# Nanobody design against a bacteriocin immunity protein

The target is a bacteriocin immunity protein from Lactobacillaceae.

Target sequence: MSTQSQITQTQVLDAISRAALMLERQDAAQSGLQLLLNEFRRSLLQTSGQAATTVLYHGKIKSYLLQHPSNYPDSVAALSSLLDHFVAAQ

Starting nanobody, numbered sequentially along the chain: QVQLQESGGGLVQPGGSLRLSCAASGFTFSDYTMSWVRQAPGEGREWVSDINGRSGRKYYADSVKGRFTIARDNVKNTLYLLMDSLKSDDTAVYYCARYDPNSLNFGEDIYWGQGTQVTVSS

Backbone model:
Amino acid sequence: MSTQSQITQTQVLDAISRAALMLERQDAAQSGLQLLLNEFRRSLLQTSGQAATTVLYHGKIKSYLLQHPSNYPDSVAALSSLLDHFVAAQ
Amino acid sequence: QVQLQESGGGLVQPGGSLRLSCAASGFTFSDYTMSWVRQAPGEGREWVSDINGRSGRKYYADSVKGRFTIARDNVKNTLYLLMDSLKSDDTAVYYCARYDPNSLNFGEDIYWGQGTQVTVSS
Repeated sequence: MSTQSQITQTQVLDAISRAALMLERQDAAQSGLQLLLNEFRRSLLQTSGQAATTVLYHGKIKSYLLQHPSNYPDSVAALSSLLDHFVAAQ
Repeated sequence: QVQLQESGGGLVQPGGSLRLSCAASGFTFSDYTMSWVRQAPGEGREWVSDINGRSGRKYYADSVKGRFTIARDNVKNTLYLLMDSLKSDDTAVYYCARYDPNSLNFGEDIYWGQGTQVTVSS
């Protein structure tokens, strides 16, 4: 059952970029998320294990958001939703 | 050297239409994702739409789907946003931005225009 695994690396990278683009740098929680998203992006661009990397960072992002509440932009929720669907299809 | 200049904003009645333009120079336009982002008075910035340079694949925020159309002309190095069925909630300064979707150092390669005001008022 591979239909949901067709969420592509390009789609994930685009979603990371949208989320990162909209973060408020003066907000400590959002600044920390920026660093995590940069790490996720770099890992995807430098690895052949893209599915495993995406599952790993989905977990890291979920944990981060739970522990650091903020008024995050809608693009963060959109990224979280995309990653939820990616993981569900694994 | 990298320059982005928005135009086409203005005052329009609800239900009206506008076409925004963003003239780009100083870089290889077709290599970059181009984005529209808006900011209403007293609010944070809201991503509106983006379009990939090579593939032409388009994405929209849910709030504008079906009403706004993004387009790019890689010959004229110009980004467009066709806005139909405008609502008061669309009132904002609209900015274009470019970024490399494959950059290893995201954030260091984002450039923003100066913005164009769109006001939807009866």

All complexes described here are computer models, and the binding outcomes are predicted from them rather than measured.

1. Asn102Gly+Phe106Ile+Ile110Asp ranks far lower than the starting nanobody, which remains the working design. All three positions lie in the binder's CDR3. Originally, Phe106 rests against target Ser17, Ala20 and Arg41, Ile110 meets target Leu21, and Asn102 only grazes target Arg41 and Leu45. The candidate has no reliable pose. Losing a ring, placing a charge beside a leucine and loosening the loop with glycine could each contribute.

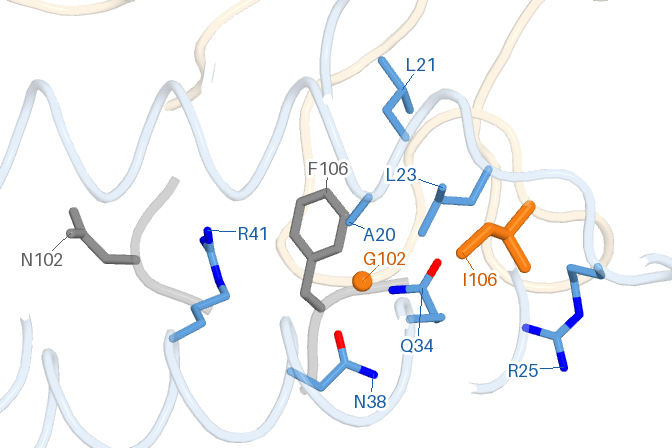
Phe106Ile and Asn102Gly laid onto the earlier pose, with old side chains gray, new ones orange, and target residues including Ala20, Leu21 and Arg41 blue. Throughout, dashed lines are the polar contacts of just the one model drawn; the description keeps to bonds found in a majority of the models.

2. Asn102Gly+Phe106Tyr+Ile110Ser is a far poorer predicted binder. Position 106 stays aromatic this time, while a small polar serine replaces the isoleucine that covers target Leu21. Again the nanobody cannot be placed with confidence. Reduced hydrophobic contact is a plausible cause, though the three effects cannot be separated.

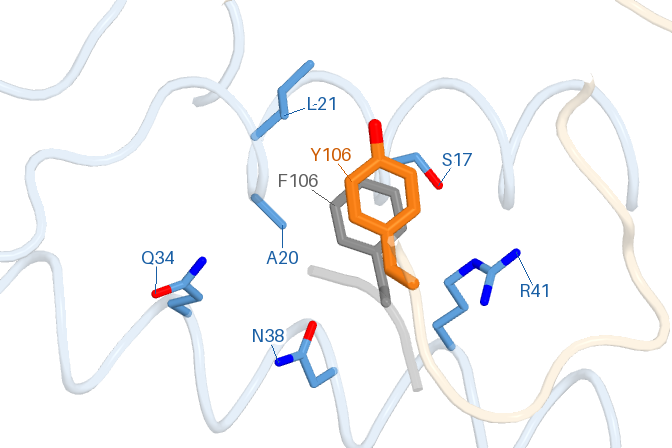
Phe106Tyr with target Ser17, Ala20, Leu21 and Arg41.

3. With Asp50Tyr, in CDR2, predicted affinity decreases sharply. Binder Asp50 forms a salt bridge with target Arg18, whereas the tyrosine candidate yields no trustworthy complex. The mutation removes a negative charge and adds a bulky ring, so the loss may reflect the missing charge pair, crowding or both.

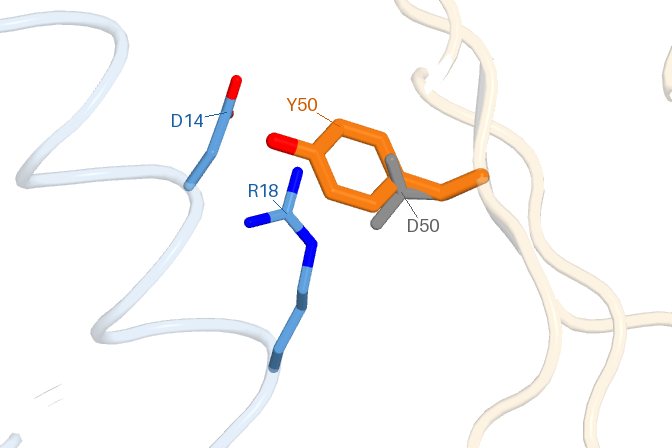
Asp50Tyr laid onto the earlier pose, beside target Asp14 and Arg18.

4. Pro101Trp, in CDR3, ranks far lower. The backbone of binder Pro101 hydrogen-bonds to target Arg41, and with tryptophan no dependable binding mode emerges. Proline restricts the backbone and takes up little room, so a large, less constrained replacement may disturb the loop shape that presents this bond.

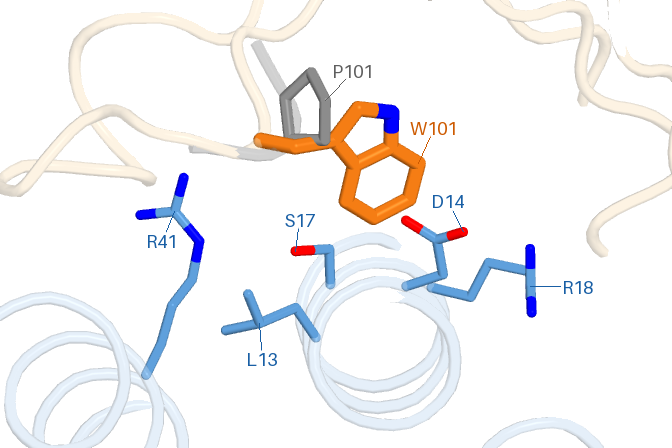
Pro101Trp with target Leu13, Asp14, Ser17, Arg18 and Arg41.

5. Phe106Tyr alone is expected to reduce affinity. The phenylalanine lies against target Ser17, Ala20 and Arg41, but the tyrosine candidate's placement is uncertain. Since the only addition is a hydroxyl, the site may lack either room or a polar partner at the tip of the ring.

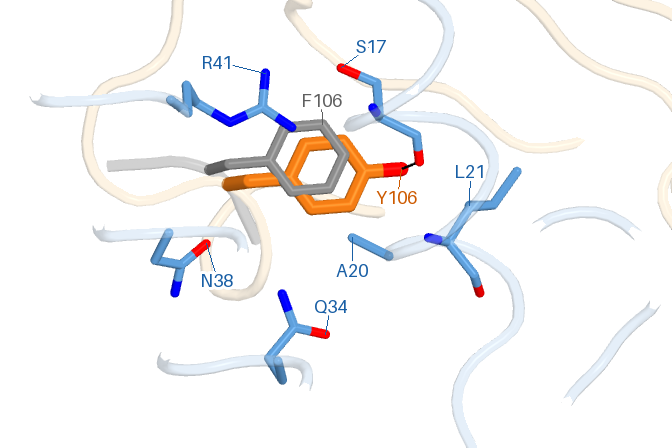
Phe106Tyr among target Ser17, Ala20, Gln34, Asn38 and Arg41.

6. Thr33Val, in CDR1, is a better predicted binder and becomes the working design. The mutation swaps a hydroxyl for a methyl group, and neither residue makes a consistent target contact. Elsewhere, binder Glu46 comes close to target Asp74, a pairing of like charges that would not normally help. The contacts do not explain the gain.

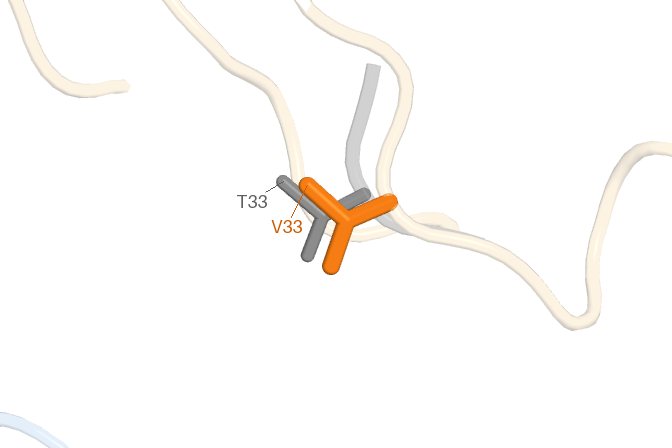
Thr33Val, with no target residue near enough to be drawn.

7. With Arg57Ile+Ser103Thr+Ile110Val, the modelled interface improves, and all three mutations are carried forward. In CDR2, Ile57 lightly brushes target Thr10, where arginine had no lasting contact. In CDR3, Thr103 keeps the backbone hydrogen bond to target Arg41, and Val110 stays against target Leu21. Binder Asn52 and Tyr59 both gain hydrogen bonds to target Asp14, and Tyr59 also settles against that residue. Better seating of CDR2 may account for the gain, but no single mutation can be credited.

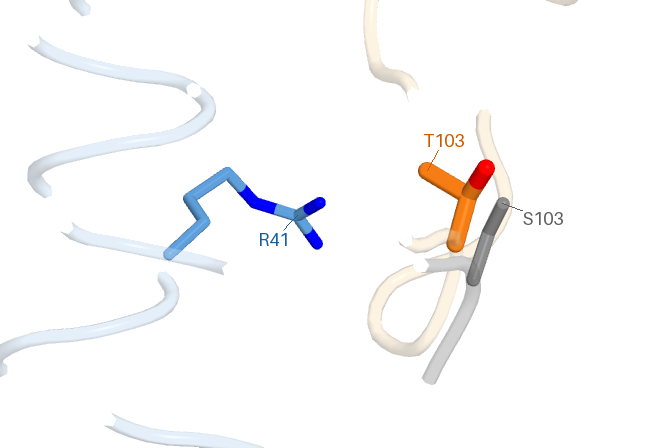
Ser103Thr beside target Arg41.

8. Asn52Ser, in CDR2, greatly decreases predicted affinity. Binder Asn52 supplies one of the newly formed hydrogen bonds to target Asp14, and the serine candidate has no convincing pose. Serine can also donate a hydrogen bond, but it is shorter and may not reach the carboxylate.

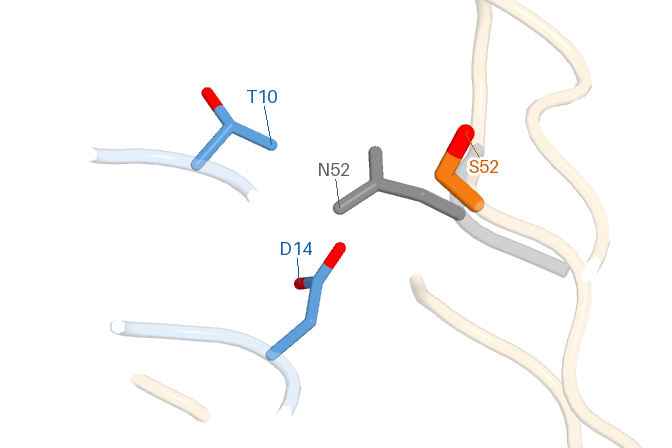
Asn52Ser laid onto the earlier pose, near target Thr10 and Asp14.

9. With Tyr59Leu, in CDR2, the modelled interface deteriorates severely. The tyrosine hydrogen-bonds to target Asp14 and lies against both Asp14 and Arg18, whereas leucine only skims Arg18. Hydrogen bonds also disappear from binder Asn52 to target Asp14, from binder Arg45 to the backbone of target Leu21, and from the backbone of binder Phe106 to target Asn38. These scattered losses suggest that Tyr59 helps position the whole nanobody.

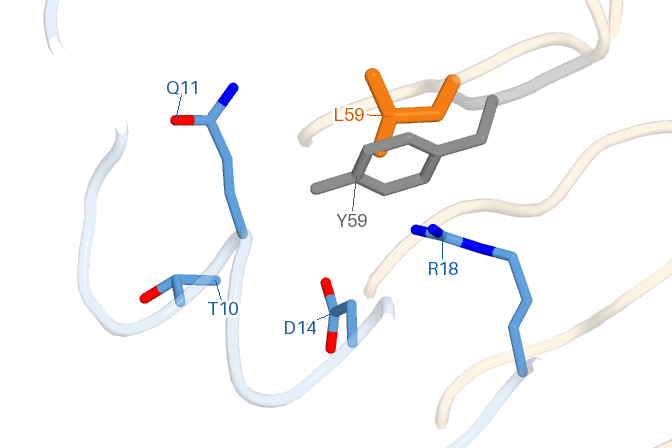
Tyr59Leu with target Thr10, Gln11, Asp14 and Arg18.

10. Asp31Asn, in CDR1, leaves predicted affinity about the same and is not adopted. Neither the aspartate nor its neutral counterpart engages the target steadily, which is consistent with a charge that matters little to this interface.

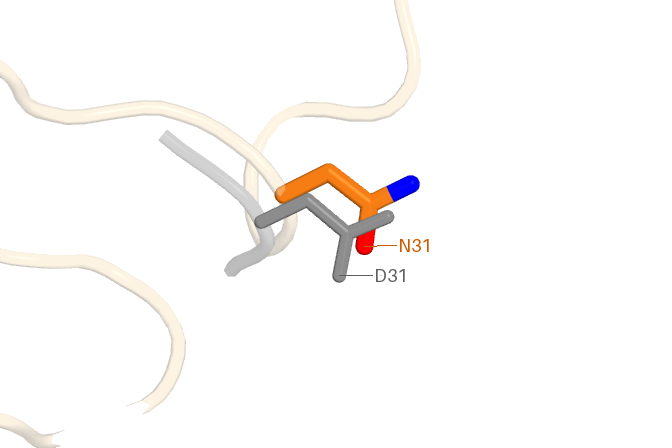
Asp31Asn, with no target residue within drawing range.

11. Pro101Ile is a much poorer predicted binder. The working design has the backbone bond from Pro101 to target Arg41, while this candidate cannot be positioned reliably. As with tryptophan, a bulkier hydrophobic residue does not substitute for proline, perhaps because it both crowds the site and alters the loop's conformation.

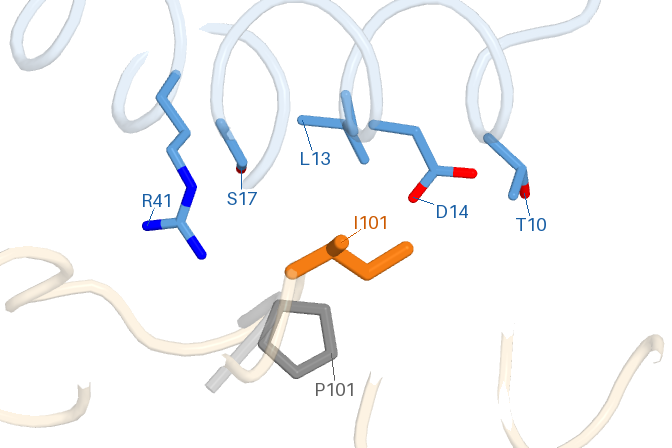
Pro101Ile with target Thr10, Leu13, Asp14, Ser17 and Arg41.

12. Pro101Ala ranks lower. Alanine preserves the backbone hydrogen bond to target Arg41, and packing is even gained between binder Tyr99 and target Leu21 and between binder Asn102 and target Leu45. The contacts therefore do not account for the decline. Taken together, the three replacements suggest that proline's rigidity is useful and that added bulk carries a further cost.

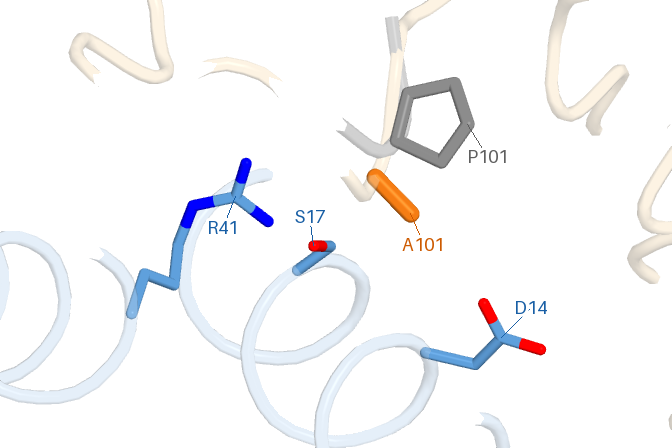
Pro101Ala near target Asp14, Ser17 and Arg41.

13. Val33Thr is expected to enhance affinity, so the original threonine returns to the working design. By this stage Val33 makes glancing contact with target Asp14. Threonine has no steady contact, and binder Tyr99 gains packing against target Leu21, although the same gain accompanied a decline in candidate 12. Valine ranked higher before the mutations of candidate 7, so the preference at position 33 may depend on the surrounding sequence. The contacts give no clear reason.

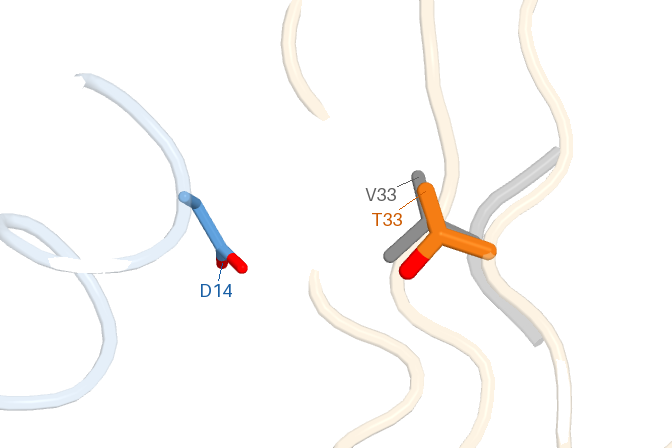
Val33Thr beside target Asp14.

14. Val110Gln, in CDR3, brings a large decrease in predicted affinity. Glutamine still lies against target Leu21, but binder Leu104 loses its contact with target Gln46. A long polar side chain is probably a poorer partner for leucine than valine or isoleucine, even though it continues to touch it.

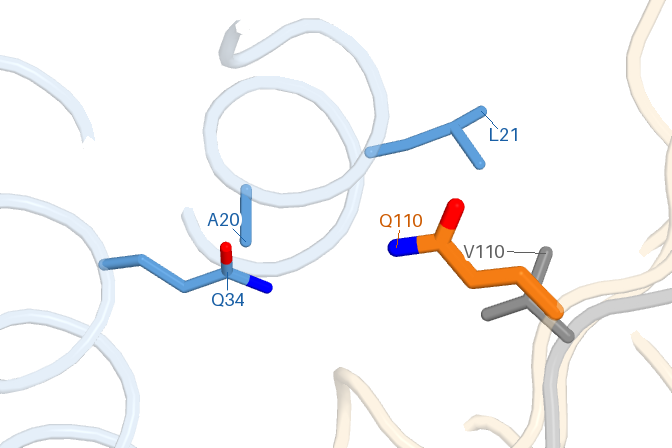
Val110Gln with target Ala20, Leu21 and Gln34.

15. Asp50Glu+Tyr99Trp+Phe106Trp makes the modelled interface deteriorate greatly. Glu50 retains the salt bridge to target Arg18 but brings its charge close to target Asp14. Trp99, like the tyrosine, contacts target Ser17 and Leu21. Trp106 keeps target Ser17 and Ala20, yet loses the phenylalanine's packing against target Leu21 and Arg41 and its backbone hydrogen bonds to target Gln34 and Asn38. Each mutation enlarges a side chain within its chemical class. Charge repulsion and a poorly fitting ring are both possible causes, and neither is isolated.

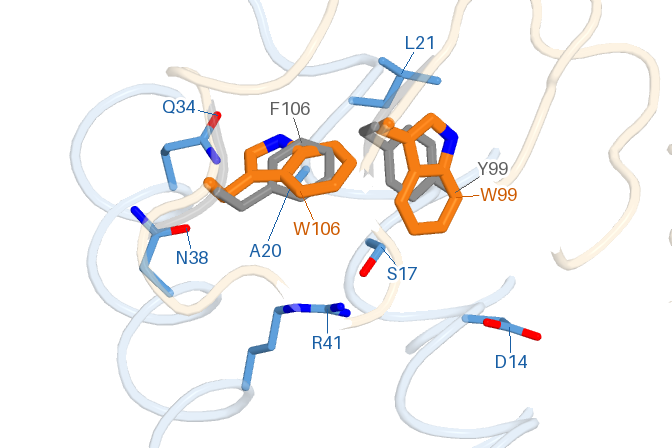
Phe106Trp and Tyr99Trp with target residues including Ser17, Ala20, Leu21 and Arg41.

16. Gly107Leu, in CDR3, is a poorer predicted binder. Glycine scarcely reaches target Arg25, while leucine makes a new contact with target Gln34. In exchange, binder Tyr99 leaves target Leu21, and the backbone of binder Phe106 loses its bond to target Asn38. Glycine's small size or flexibility may be what lets those loop residues sit well.

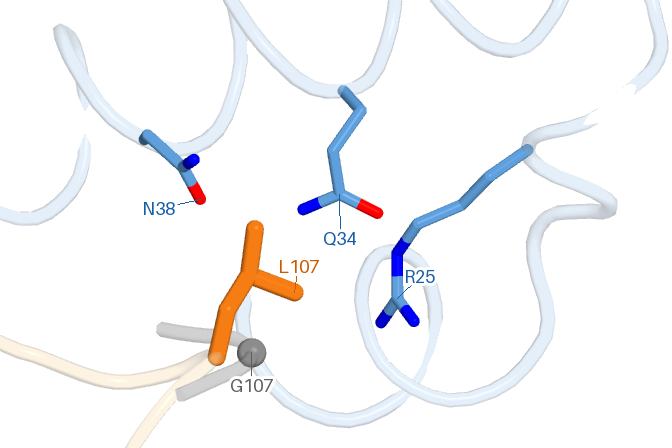
Gly107Leu with target Arg25, Gln34 and Asn38.

17. Tyr99Phe+Asp100Tyr+Thr103Ala ranks far lower. In the working design, Tyr99 rests on target Ser17 and Leu21, and the backbones of Asp100 and Thr103 hydrogen-bond to target Arg41. The candidate gives no credible pose. Backbone bonds can in principle survive a side-chain swap, so the mutations may act by reshaping CDR3, though their individual roles are unknown.

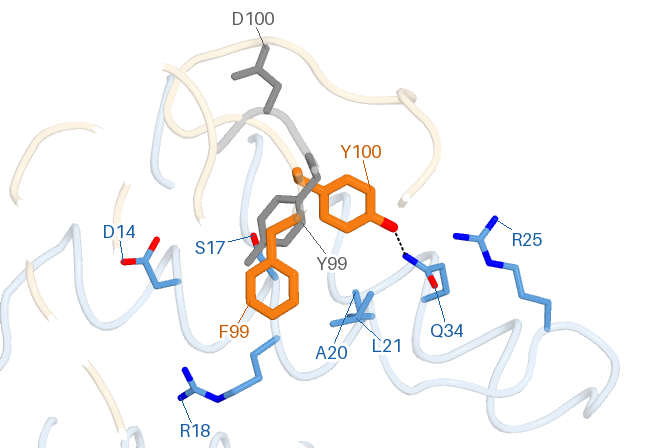
Tyr99Phe and Asp100Tyr with target residues including Ser17, Arg18, Leu21 and Arg25.

18. Asn52Glu+Tyr59Asp+Tyr99Leu is expected to reduce affinity greatly. Both CDR2 residues that hydrogen-bond to target Asp14 become acidic, and position 99 loses the ring that meets target Ser17 and Leu21. No reliable complex results. Repulsion from Asp14 is a reasonable inference, but it cannot be separated from the change at position 99.

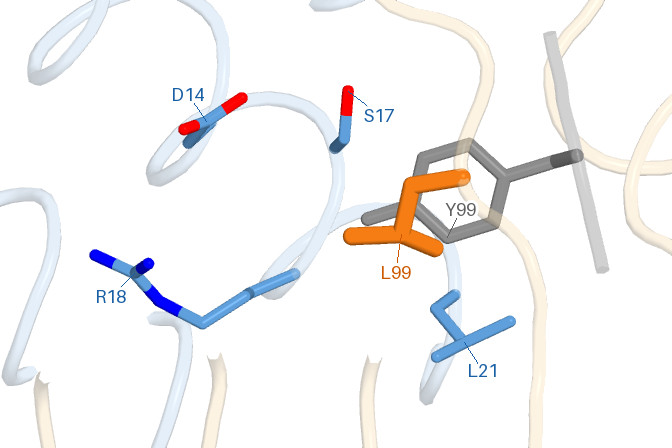
Tyr99Leu with target Asp14, Ser17, Arg18 and Leu21.

19. With Tyr59His, predicted affinity decreases steeply. Histidine lies against target Arg18 and hydrogen-bonds to it, but the tyrosine's contacts with target Asp14 are gone. Binder Asn52 also loses its bond to Asp14, and binder Leu104 parts from target Gln46. Together with Tyr59Leu, this suggests that position 59 needs tyrosine's reach to Asp14, and that contact with Arg18 does not compensate.

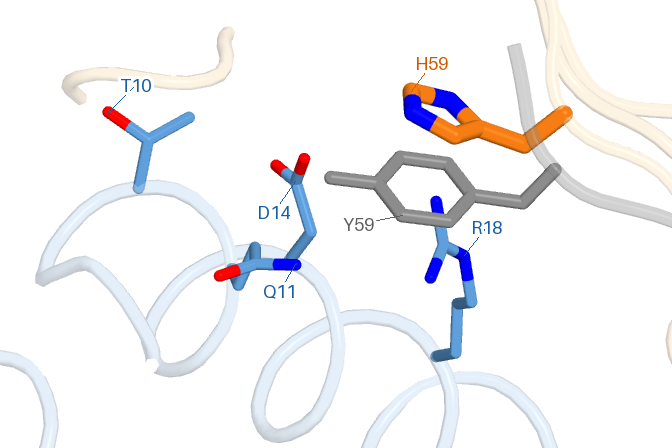
Tyr59His with target Thr10, Gln11, Asp14 and Arg18.

The best design overall is candidate 13, which differs from the start by Arg57Ile+Ser103Thr+Ile110Val. It ranks far higher than the starting nanobody, and its interface is predicted with confidence.

Final sequence: QVQLQESGGGLVQPGGSLRLSCAASGFTFSDYTMSWVRQAPGEGREWVSDINGRSGIKYYADSVKGRFTIARDNVKNTLYLLMDSLKSDDTAVYYCARYDPNTLNFGEDVYWGQGTQVTVSS

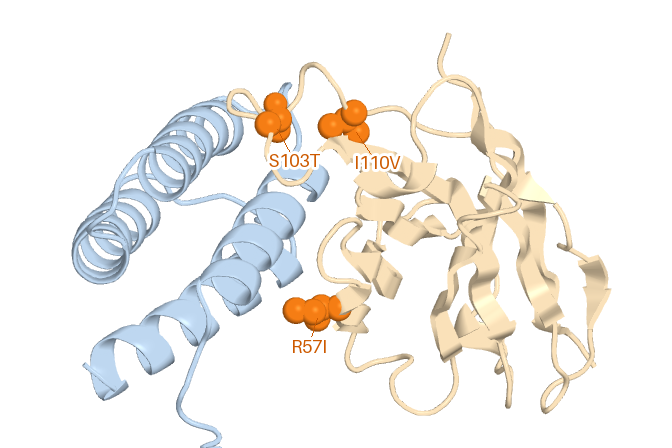
The whole final complex, with the target pale blue, the binder pale orange and the side chains that differ from the start as orange spheres.

For this target, the predictions favor a binder that matches three neighboring areas of a mostly helical surface. At target Asp14 and Arg18, they favor precisely sized polar residues in CDR2: a short acid at position 50 for the salt bridge to Arg18, with Asn52 and Tyr59 hydrogen-bonding to Asp14.

Around target Ala20, Leu21 and Met22, they favor hydrophobic cover. Binder Tyr99, Phe106, Trp112 and an aliphatic residue such as valine at 110 gather around Leu21, with phenylalanine preferred to tyrosine at 106. The binder's framework residues Val37, Arg45 and Trp47 cover Met22, although no alternatives to them are tested.

Along the target helix from Gln34 to Gln46, they favor a CDR3 that keeps its shape. The backbones of binder Asp100, Pro101 and Thr103 bond to target Arg41, and that of Phe106 to target Gln34 and Asn38. Binder Leu104 lies against target Arg42, Leu45 and Gln46, while Asn105 hydrogen-bonds to that arginine. Proline at 101 and glycine at 107 appear to support this arrangement.

The predictions disfavor bulk at binder positions 50, 101 and 107, polar residues at 110, and shorter side chains at 52 or 59. Extra negative charge near target Asp14 also looks unfavorable, though that evidence comes only from combined mutations.